# Fitting a Nanobody to a YdhG-like Protein

How does a binder hold a hydrophobic patch while also satisfying the charged groups beside it? That was the problem posed by the YdhG-like domain-containing protein of *Tsukamurella pulmonis*, where aromatic side chains shared a site with acidic residues, arginines and glycine-rich loops.

Our target: MSIRSEGVRAVMFGKKGDAAVLAKLRAMPAPYAEIGERVHAIIRENAPGLEPVVRWGLPFYVGGGEDVCYIKPGETYVAFGFGENVNPAFEEGATMHPIVWNITALDAETEARIAALVAKAVA

The starting nanobody: QVQLVETGGGLVQAGGSLRLSCAASGNVSDIIAMGWYRQAPGKQRELVAAILRKGLAFYADSVQGRFTISRDNAKNAVYLQMNSLTPEDTAVYFCNAERRAGPYSAELYNYWGQGTQVTVSS

Predicted starting complex, target first:
């Protein structure tokens, strides 16, 4: 499927988006599949208006025409990050800004941090 | 309408390097991402690398650490530096641009170049 010099829709709506994203996350080796699925759930719970889509083989969460956040599957960690125009962890006056986290395990504190960041990203 | 023109393909020995270039023209102001895909004979087109407006980049696992995508927004161009090439990298490489379907839509239009052949000999 290729349309030269014309646009092609790259995003599927509805449940196919969730199913496609979950399939990518579930393909990771343990324990990272479970971590990825839990991060997906936190995003869905705290930012239900974002559309889950697979872009470039990766789970993305899109709203307002922006890539808000993404999950990059991995073998030794799960990366969780924000799009270029979404900076919930940026602090005024800082000269270094966190934008992506490599998650090797989830505890209650880490889940709460992810939830807070996601909620702030869509506020 | 966006037009994409690739250059820089060719024949190179295993272990060598190539740099691909792609220039976009036309309605370029709404491009949100550019990238490179490749297709070997008998295989599906697959992502190589993608880059957002401000430089956030994503790579296929098979090229991570060997390839670097970069973007020049003033020239509406995207580049792929390919190092440590192996025969498995042999393919037609296609430039891709993604343009937003509307100001707040999650839908994207994809535009493709004609492709440039990269051949890596053993």
């Amino acid at each position: 499927m290729s349309i030269r010099s014309e646009g092609v829709r790259a995003v599927m709506f509805g449940k196919k988006g969730d199913a496609a994203v979950l399939a990518k996350l579930r393909a990771m080796p343990a324990p990272y599949a479970e971590i990825g699925e839990r991060v997906h759930a936190i995003i869905r719970e705290n930012a239900p208006g974002l559309e889950p889509v697979v872009r470039w083989g990766l789970p993305f969460y899109v709203g307002g025409g922006e890539d808000v956040c993404y999950i990059k599957p991995g073998e030794t960690y799960v990366a969780f990050g924000f799009g270029e125009n979404v900076n919930p962890a940026f602090e005024e006056g800082a000269t270094m800004h966190p934008i992506v986290w490599n998650i090797t395990a989830l505890d209650a504190e880490t889940e709460a941090r992810i939830a807070a960041l996601v909620a702030k990203a869509v506020a | 309408q966006v037009q994409l023109v690739e250059t820089g393909g060719g024949l190179v020995q295993a272990g060598g390097s190539l740099r691909l270039s792609c220039a976009a023209s036309g309605n370029v102001s709404d491009i949100i991402a550019m990238g490179w895909y490749r297709q070997a004979p008998g295989k599906q087109r697959e992502l190589v690398a993608a880059i957002l407006r401000k430089g956030l980049a994503f790579y296929a696992d098979s090229v991570q650490g060997r390839f670097t995508i970069s973007r020049d927004n003033a020239k509406n161009a995207v580049y792929l530096q390919m190092n440590s090439l192996t025969p498995e990298d042999t393919a037609v490489y296609f430039c891709n641009a993604e343009r937003r379907a509307g100001p707040y839509s999650a839908e994207l239009y994809n535009y493709w170049g004609q492709g440039t052949q990269v051949t890596v000999s053993s």

All structures and outcomes here came from computation, with nothing measured experimentally. Numbering is sequential along each chain and follows no antibody scheme. Every round began from the incumbent, the best design so far, and was judged against it.

## CDR1 and CDR3 near the target's D67

The first round combined I32Y in CDR1 with Y104N in CDR3, and it came out ahead in the prediction. The binder's I32 had only grazed target R55, whereas tyrosine lay against target D67 and hydrogen-bonded to its backbone and side chain. Meanwhile, N104 gave up most of the old packing on target G64. The new hydrogen bonds were a plausible source of the gain, though neither replacement was tested alone. Both were carried forward.

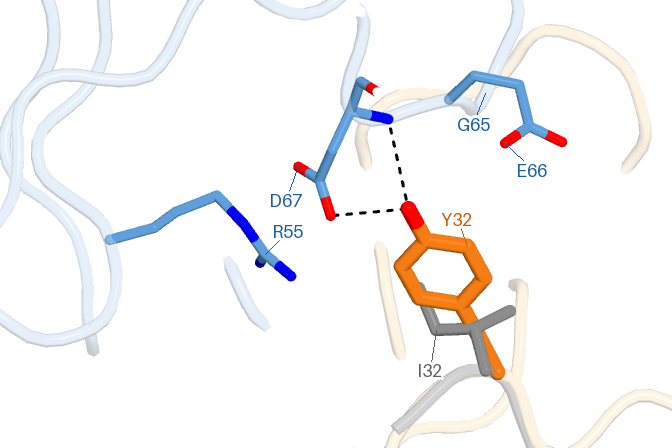
I32Y beside target R55, G65, E66 and D67, with the old side chain gray, the new one orange and target residues blue. Each close-up shows one of several predicted models, with close polar atoms joined by dashes; only those that persist from model to model count as bonds in the text.

## CDR2 and the aromatic patch

Next came L56W in CDR2 with R100K in CDR3, a pair that fell far behind. The new tryptophan spread across target F60, Y70, F82 and their neighbors, but position 56 lost its backbone hydrogen bond to target E84. Lysine kept arginine's bond to the backbone of target G65 while losing the salt bridge to target E66. Extra packing apparently could not repay the lost polar contacts.

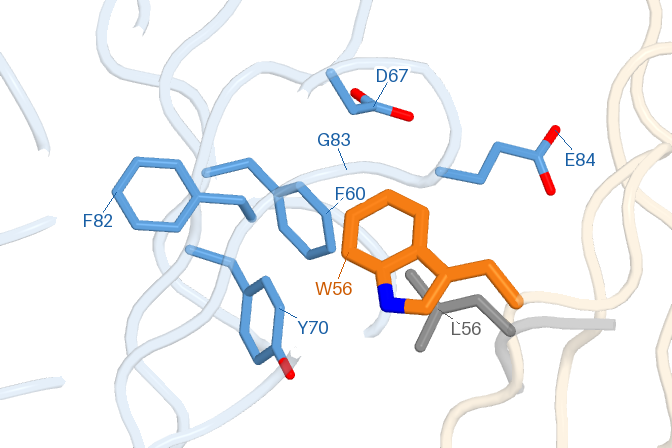
L56W among target F60, D67, Y70, F82, G83 and E84.

F58I, in CDR2, also landed far behind the incumbent. The binder's phenylalanine had rested against target W56, L58, F60 and Y70, and isoleucine reached only W56 and L58. Being hydrophobic seemed insufficient without the ring's breadth.

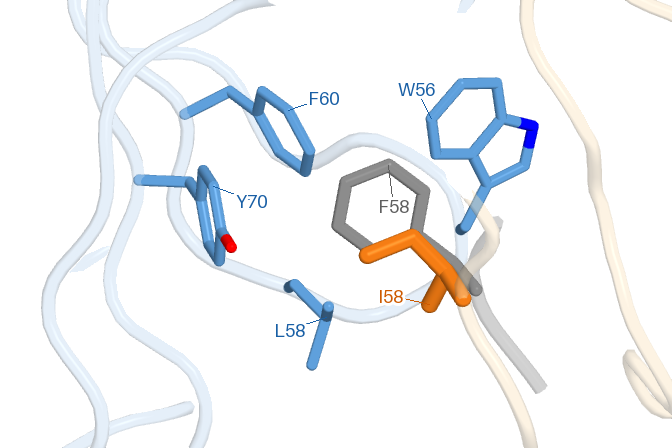
F58I facing target W56, L58, F60 and Y70.

With A50Q, in the same loop, the prediction dropped far behind. Alanine had sat against target W56, and the variant could not be docked with confidence. Perhaps a long, polar side chain had no room there, but no reliable contacts were available to check.

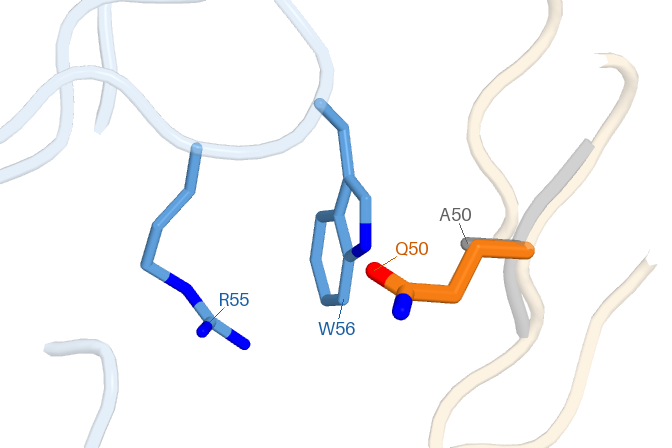
A50Q near target R55 and W56, with the variant laid onto the earlier design's pose.

Pairing F58V with the CDR3 replacement E107Q left the design far behind as well. In the incumbent, F58 had covered the aromatic patch and E107 had touched target V11. The variant's placement was uncertain. Valine's short reach would fit the isoleucine result, although the two replacements could not be separated.

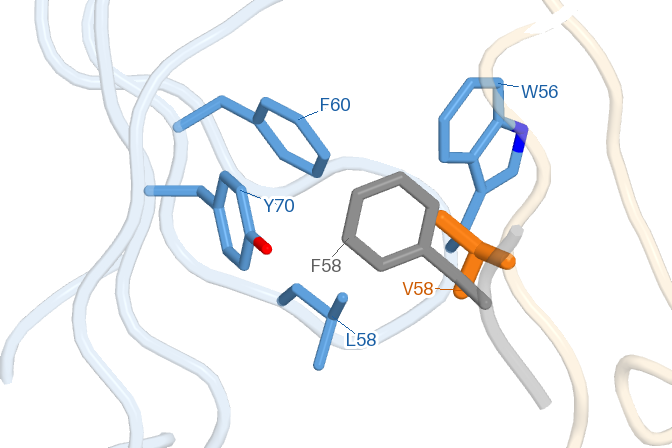
F58V with target W56, L58, F60 and Y70.

## Around the target's E84 and W56

Y32E in CDR1 and L52T in CDR2 together came out far behind. Glutamate made no lasting contact where tyrosine had engaged target D67, plausibly because like charges repel. Threonine gained a hydrogen bond to target E84, but the binder shifted, and the backbones of its R53, G55 and L56 let go of that same glutamate.

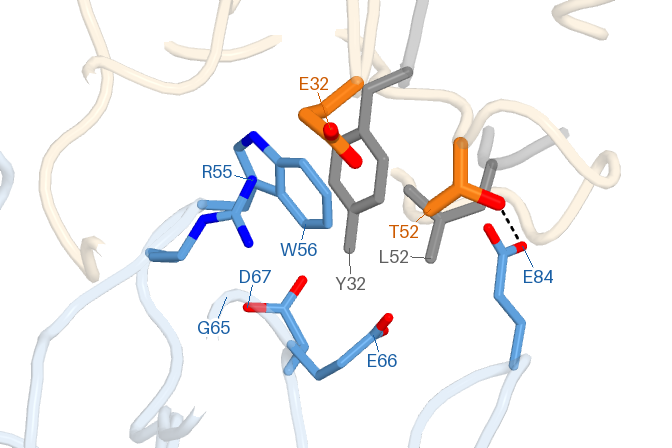
L52T and Y32E near target R55, W56, E66, D67 and E84.

The CDR2 replacement K54N put the design far behind on its own. Lysine had leaned on target E84, bonded to it through the backbone, and hydrogen-bonded to target N85. Asparagine scarcely reached the target. In the altered pose, binder R53 gained a salt bridge to E84 while binder G55 and L56 lost their backbone bonds to it. That suggested a charge pair was a poor substitute for a loop cradling the carboxylate.

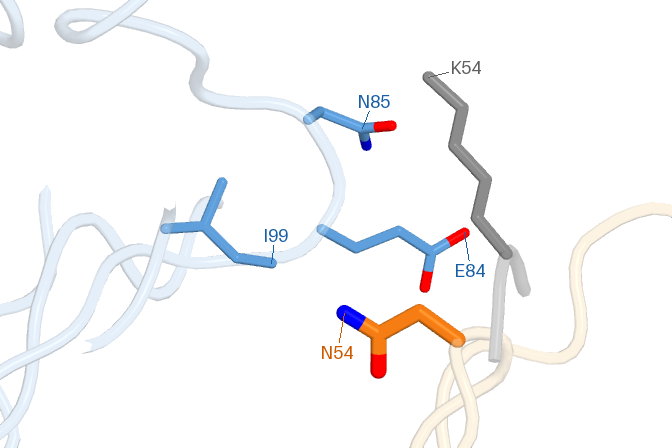
K54N beside target E84, N85 and I99.

The following round tried F58L, which finished far behind. Leucine retained target W56 and F60 but missed target L58 and Y70. Like isoleucine, it covered only part of the surface that the flat ring had spanned.

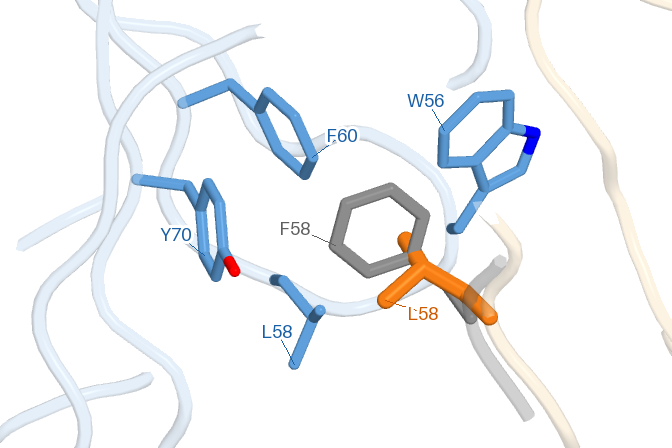
F58L against target W56, L58, F60 and Y70.

What about L52T alone? It too came out far behind. Threonine still touched target W56 and E84 and added a hydrogen bond to E84, yet binder G55 and L56 again lost their backbone bonds to that residue. The hydroxyl may have competed for the carboxylate, or leucine's bulk may have supported the loop's shape.

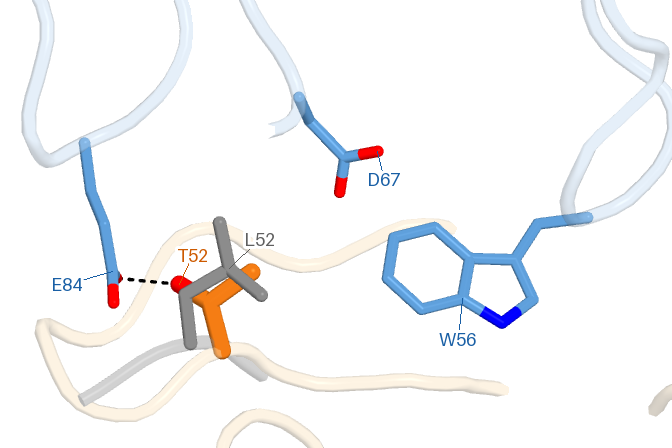
L52T with target W56, D67 and E84.

A33V, in CDR1, ran about level with the incumbent and was not kept. Valine met target W56 just as alanine had, while binder N110 lost contact with target F13. This edge of the tryptophan seemed to have room for a little more bulk.

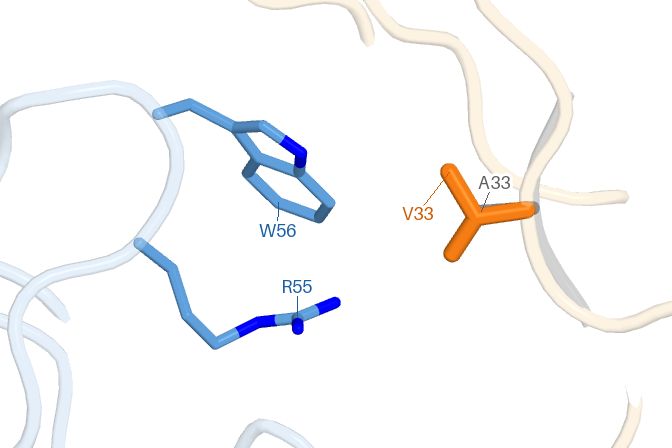
A33V next to target R55 and W56.

When F58Y was combined with Y111H in CDR3, the design fell far behind. Tyrosine preserved the contacts with the aromatic patch, while position 111 moved from target G7 to V8 and A10. The pose changed, binder L108 and N110 lost their backbone pairing with target A10 and V8, and binder R100 approached the like-charged target R55. Either the added hydroxyl or the histidine could have been responsible.

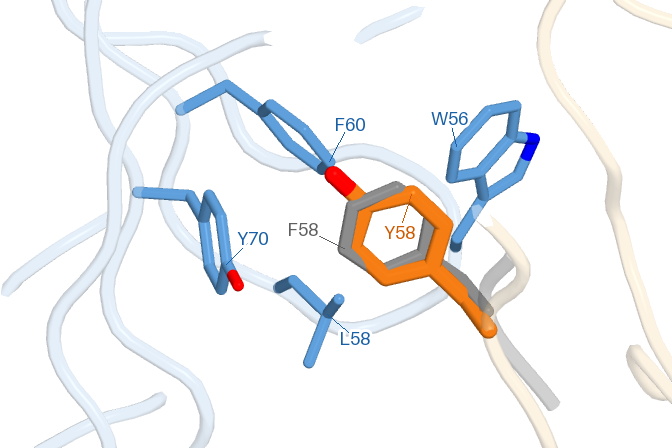
F58Y among target W56, L58, F60 and Y70.

## The target's E66, W56 and N-terminal loop

R100I, in CDR3, came out behind. Arginine had offered a hydrogen bond to the backbone of target G65 and a salt bridge to target E66. Isoleucine's side chain could make neither and merely brushed G65, which probably explained the setback.

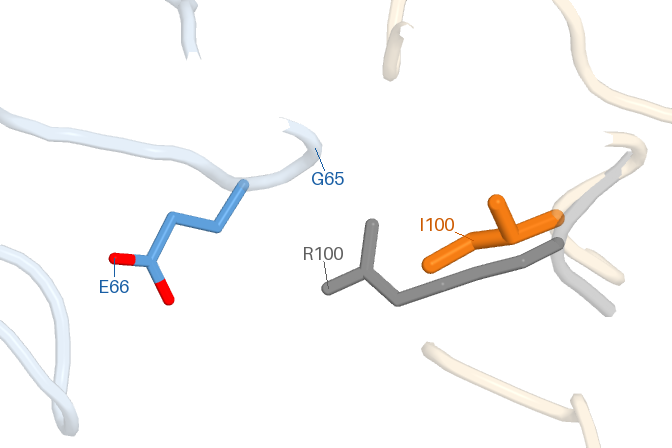
R100I near target G65 and E66.

Back in CDR2, A50Y trailed far behind the incumbent. Tyrosine still touched target W56, and binder E98 gained contacts with that tryptophan, but CDR3 lost its backbone pairing with target V8 and A10. Taken with A50Q, this suggested that a large residue at position 50 disturbed how the binder sat.

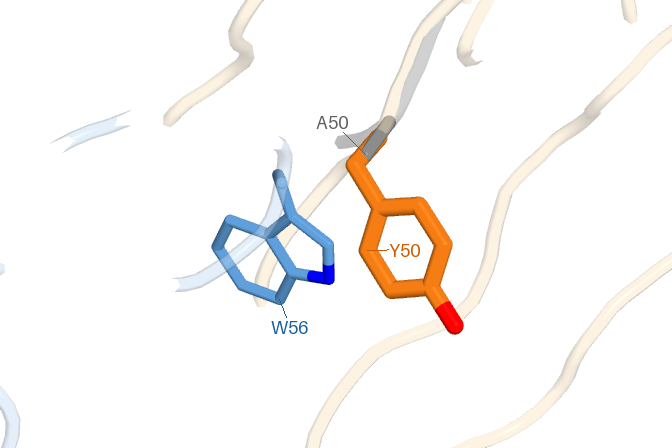
A50Y against target W56.

The prediction was about even for L108I in CDR3, so leucine stayed. The backbone hydrogen bond to target A10 disappeared, and isoleucine only skimmed target A10 and M12. That bond therefore appeared dispensable.

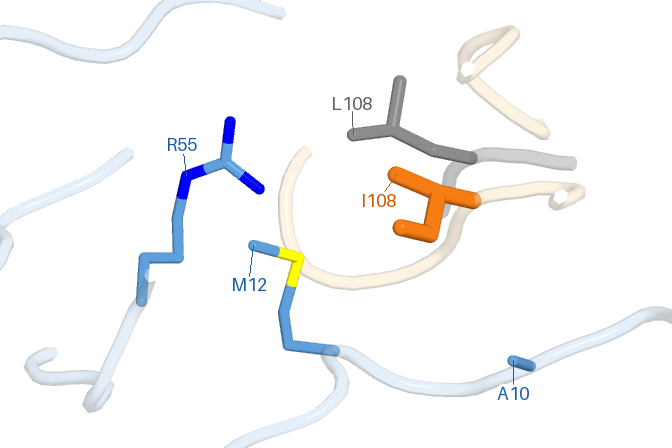
L108I with target A10, M12 and R55.

Nearby, N110H came out neither ahead nor behind. Histidine preserved the backbone bond to target V8 and the contact with target F13, and it added packing on target A10. The extra contact brought no evident benefit, and the incumbent remained.

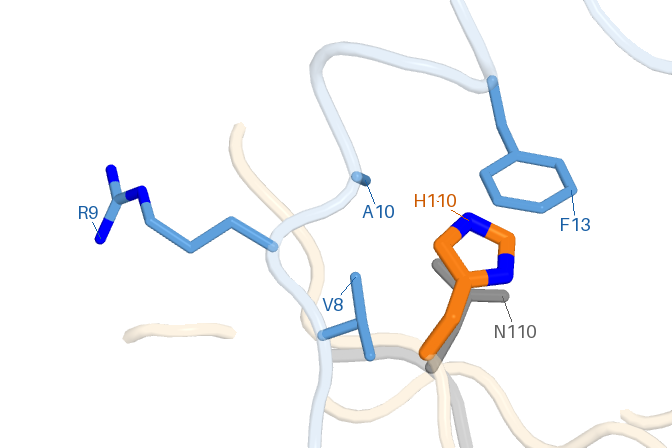
N110H alongside target V8, R9, A10 and F13.

Y109H, between those two positions, moved ahead in the prediction and became the incumbent. Tyrosine had rested on target R9, which histidine hardly touched. Binder A106 gained contact with target G64, while the backbone pairing with target V8 and A10 was lost. CDR3 may have settled more comfortably, but the contacts did not clearly explain the gain.

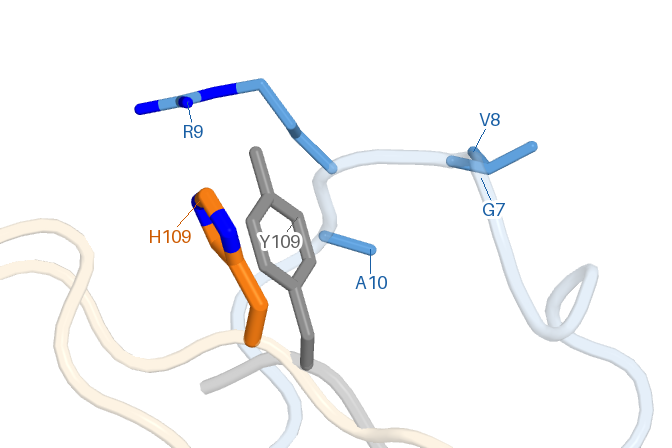
Y109H beside target G7, V8, R9 and A10.

## CDR3 charges and the aromatic patch

On this new background, the CDR3 pair R100V and E107R came out behind. Valine lost arginine's bonds to target G65 and E66. The incumbent's E107 had formed a salt bridge with target R9, whereas arginine there only grazed target M12, and the binder shifted. Losing either charge pair could have contributed.

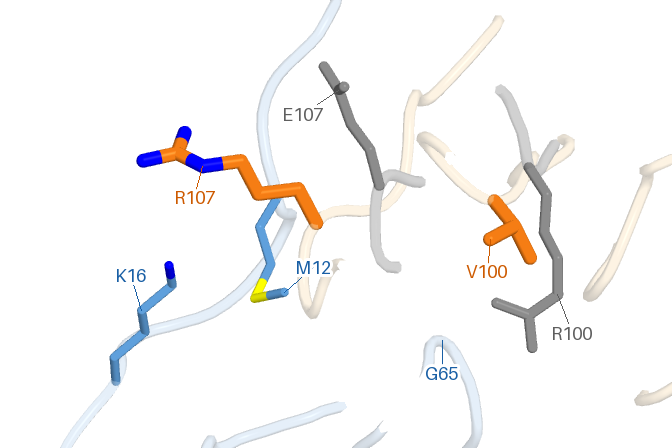
E107R and R100V near target M12, K16 and G65, with the old binder laid onto the new pose.

F58L was then tried on the same incumbent and again fell far behind. Leucine once more reached only target W56 and F60, and binder A106 slipped off target G64. The preference for phenylalanine had evidently survived the change in CDR3.

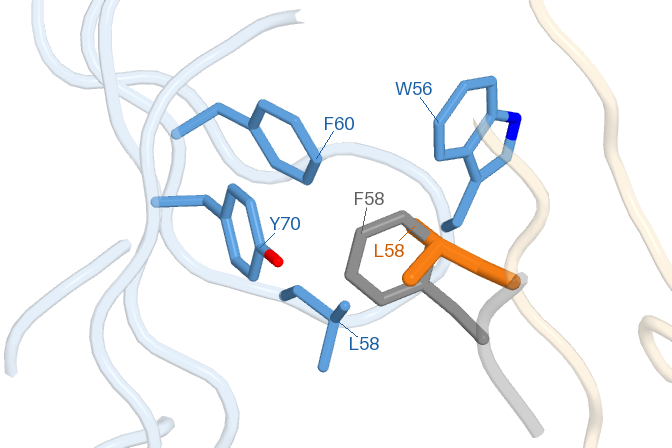
F58L surrounded by target W56, L58, F60 and Y70.

## The whole interface

The best design carried I32Y, Y104N and Y109H. It came out far ahead of the starting nanobody in the prediction, with a confidently modelled interface.

Its sequence: QVQLVETGGGLVQAGGSLRLSCAASGNVSDIYAMGWYRQAPGKQRELVAAILRKGLAFYADSVQGRFTISRDNAKNAVYLQMNSLTPEDTAVYFCNAERRAGPNSAELHNYWGQGTQVTVSS

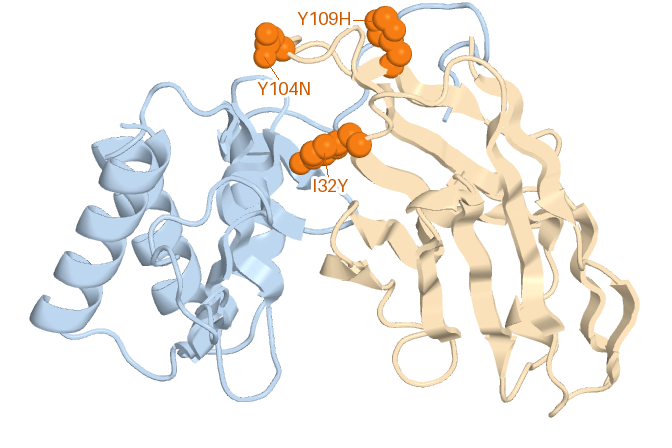
The final complex, with the target pale blue, the binder pale orange and side chains that differ from the start as orange spheres.

So what did this target want from a binder? Above all, the predictions favored the original CDR2: phenylalanine at 58 to span the aromatic patch, a small alanine at 50 against target W56, and leucine at 52 and lysine at 54 in a loop whose backbone held target E84.

Around that core, they favored polar partners for the target's acids. Arginine at binder position 100 paired with target E66, and tyrosine at 32, introduced together with N104, bonded to target D67. Histidine was preferred to tyrosine at binder position 109, while 33, 108 and 110 tolerated modest changes.

The predictions argued against aliphatic residues at 58, bulk at 50 and hydrophobic residues at 100. They also disfavored every variant that gained a side-chain contact while giving up CDR2 backbone bonds to target E84.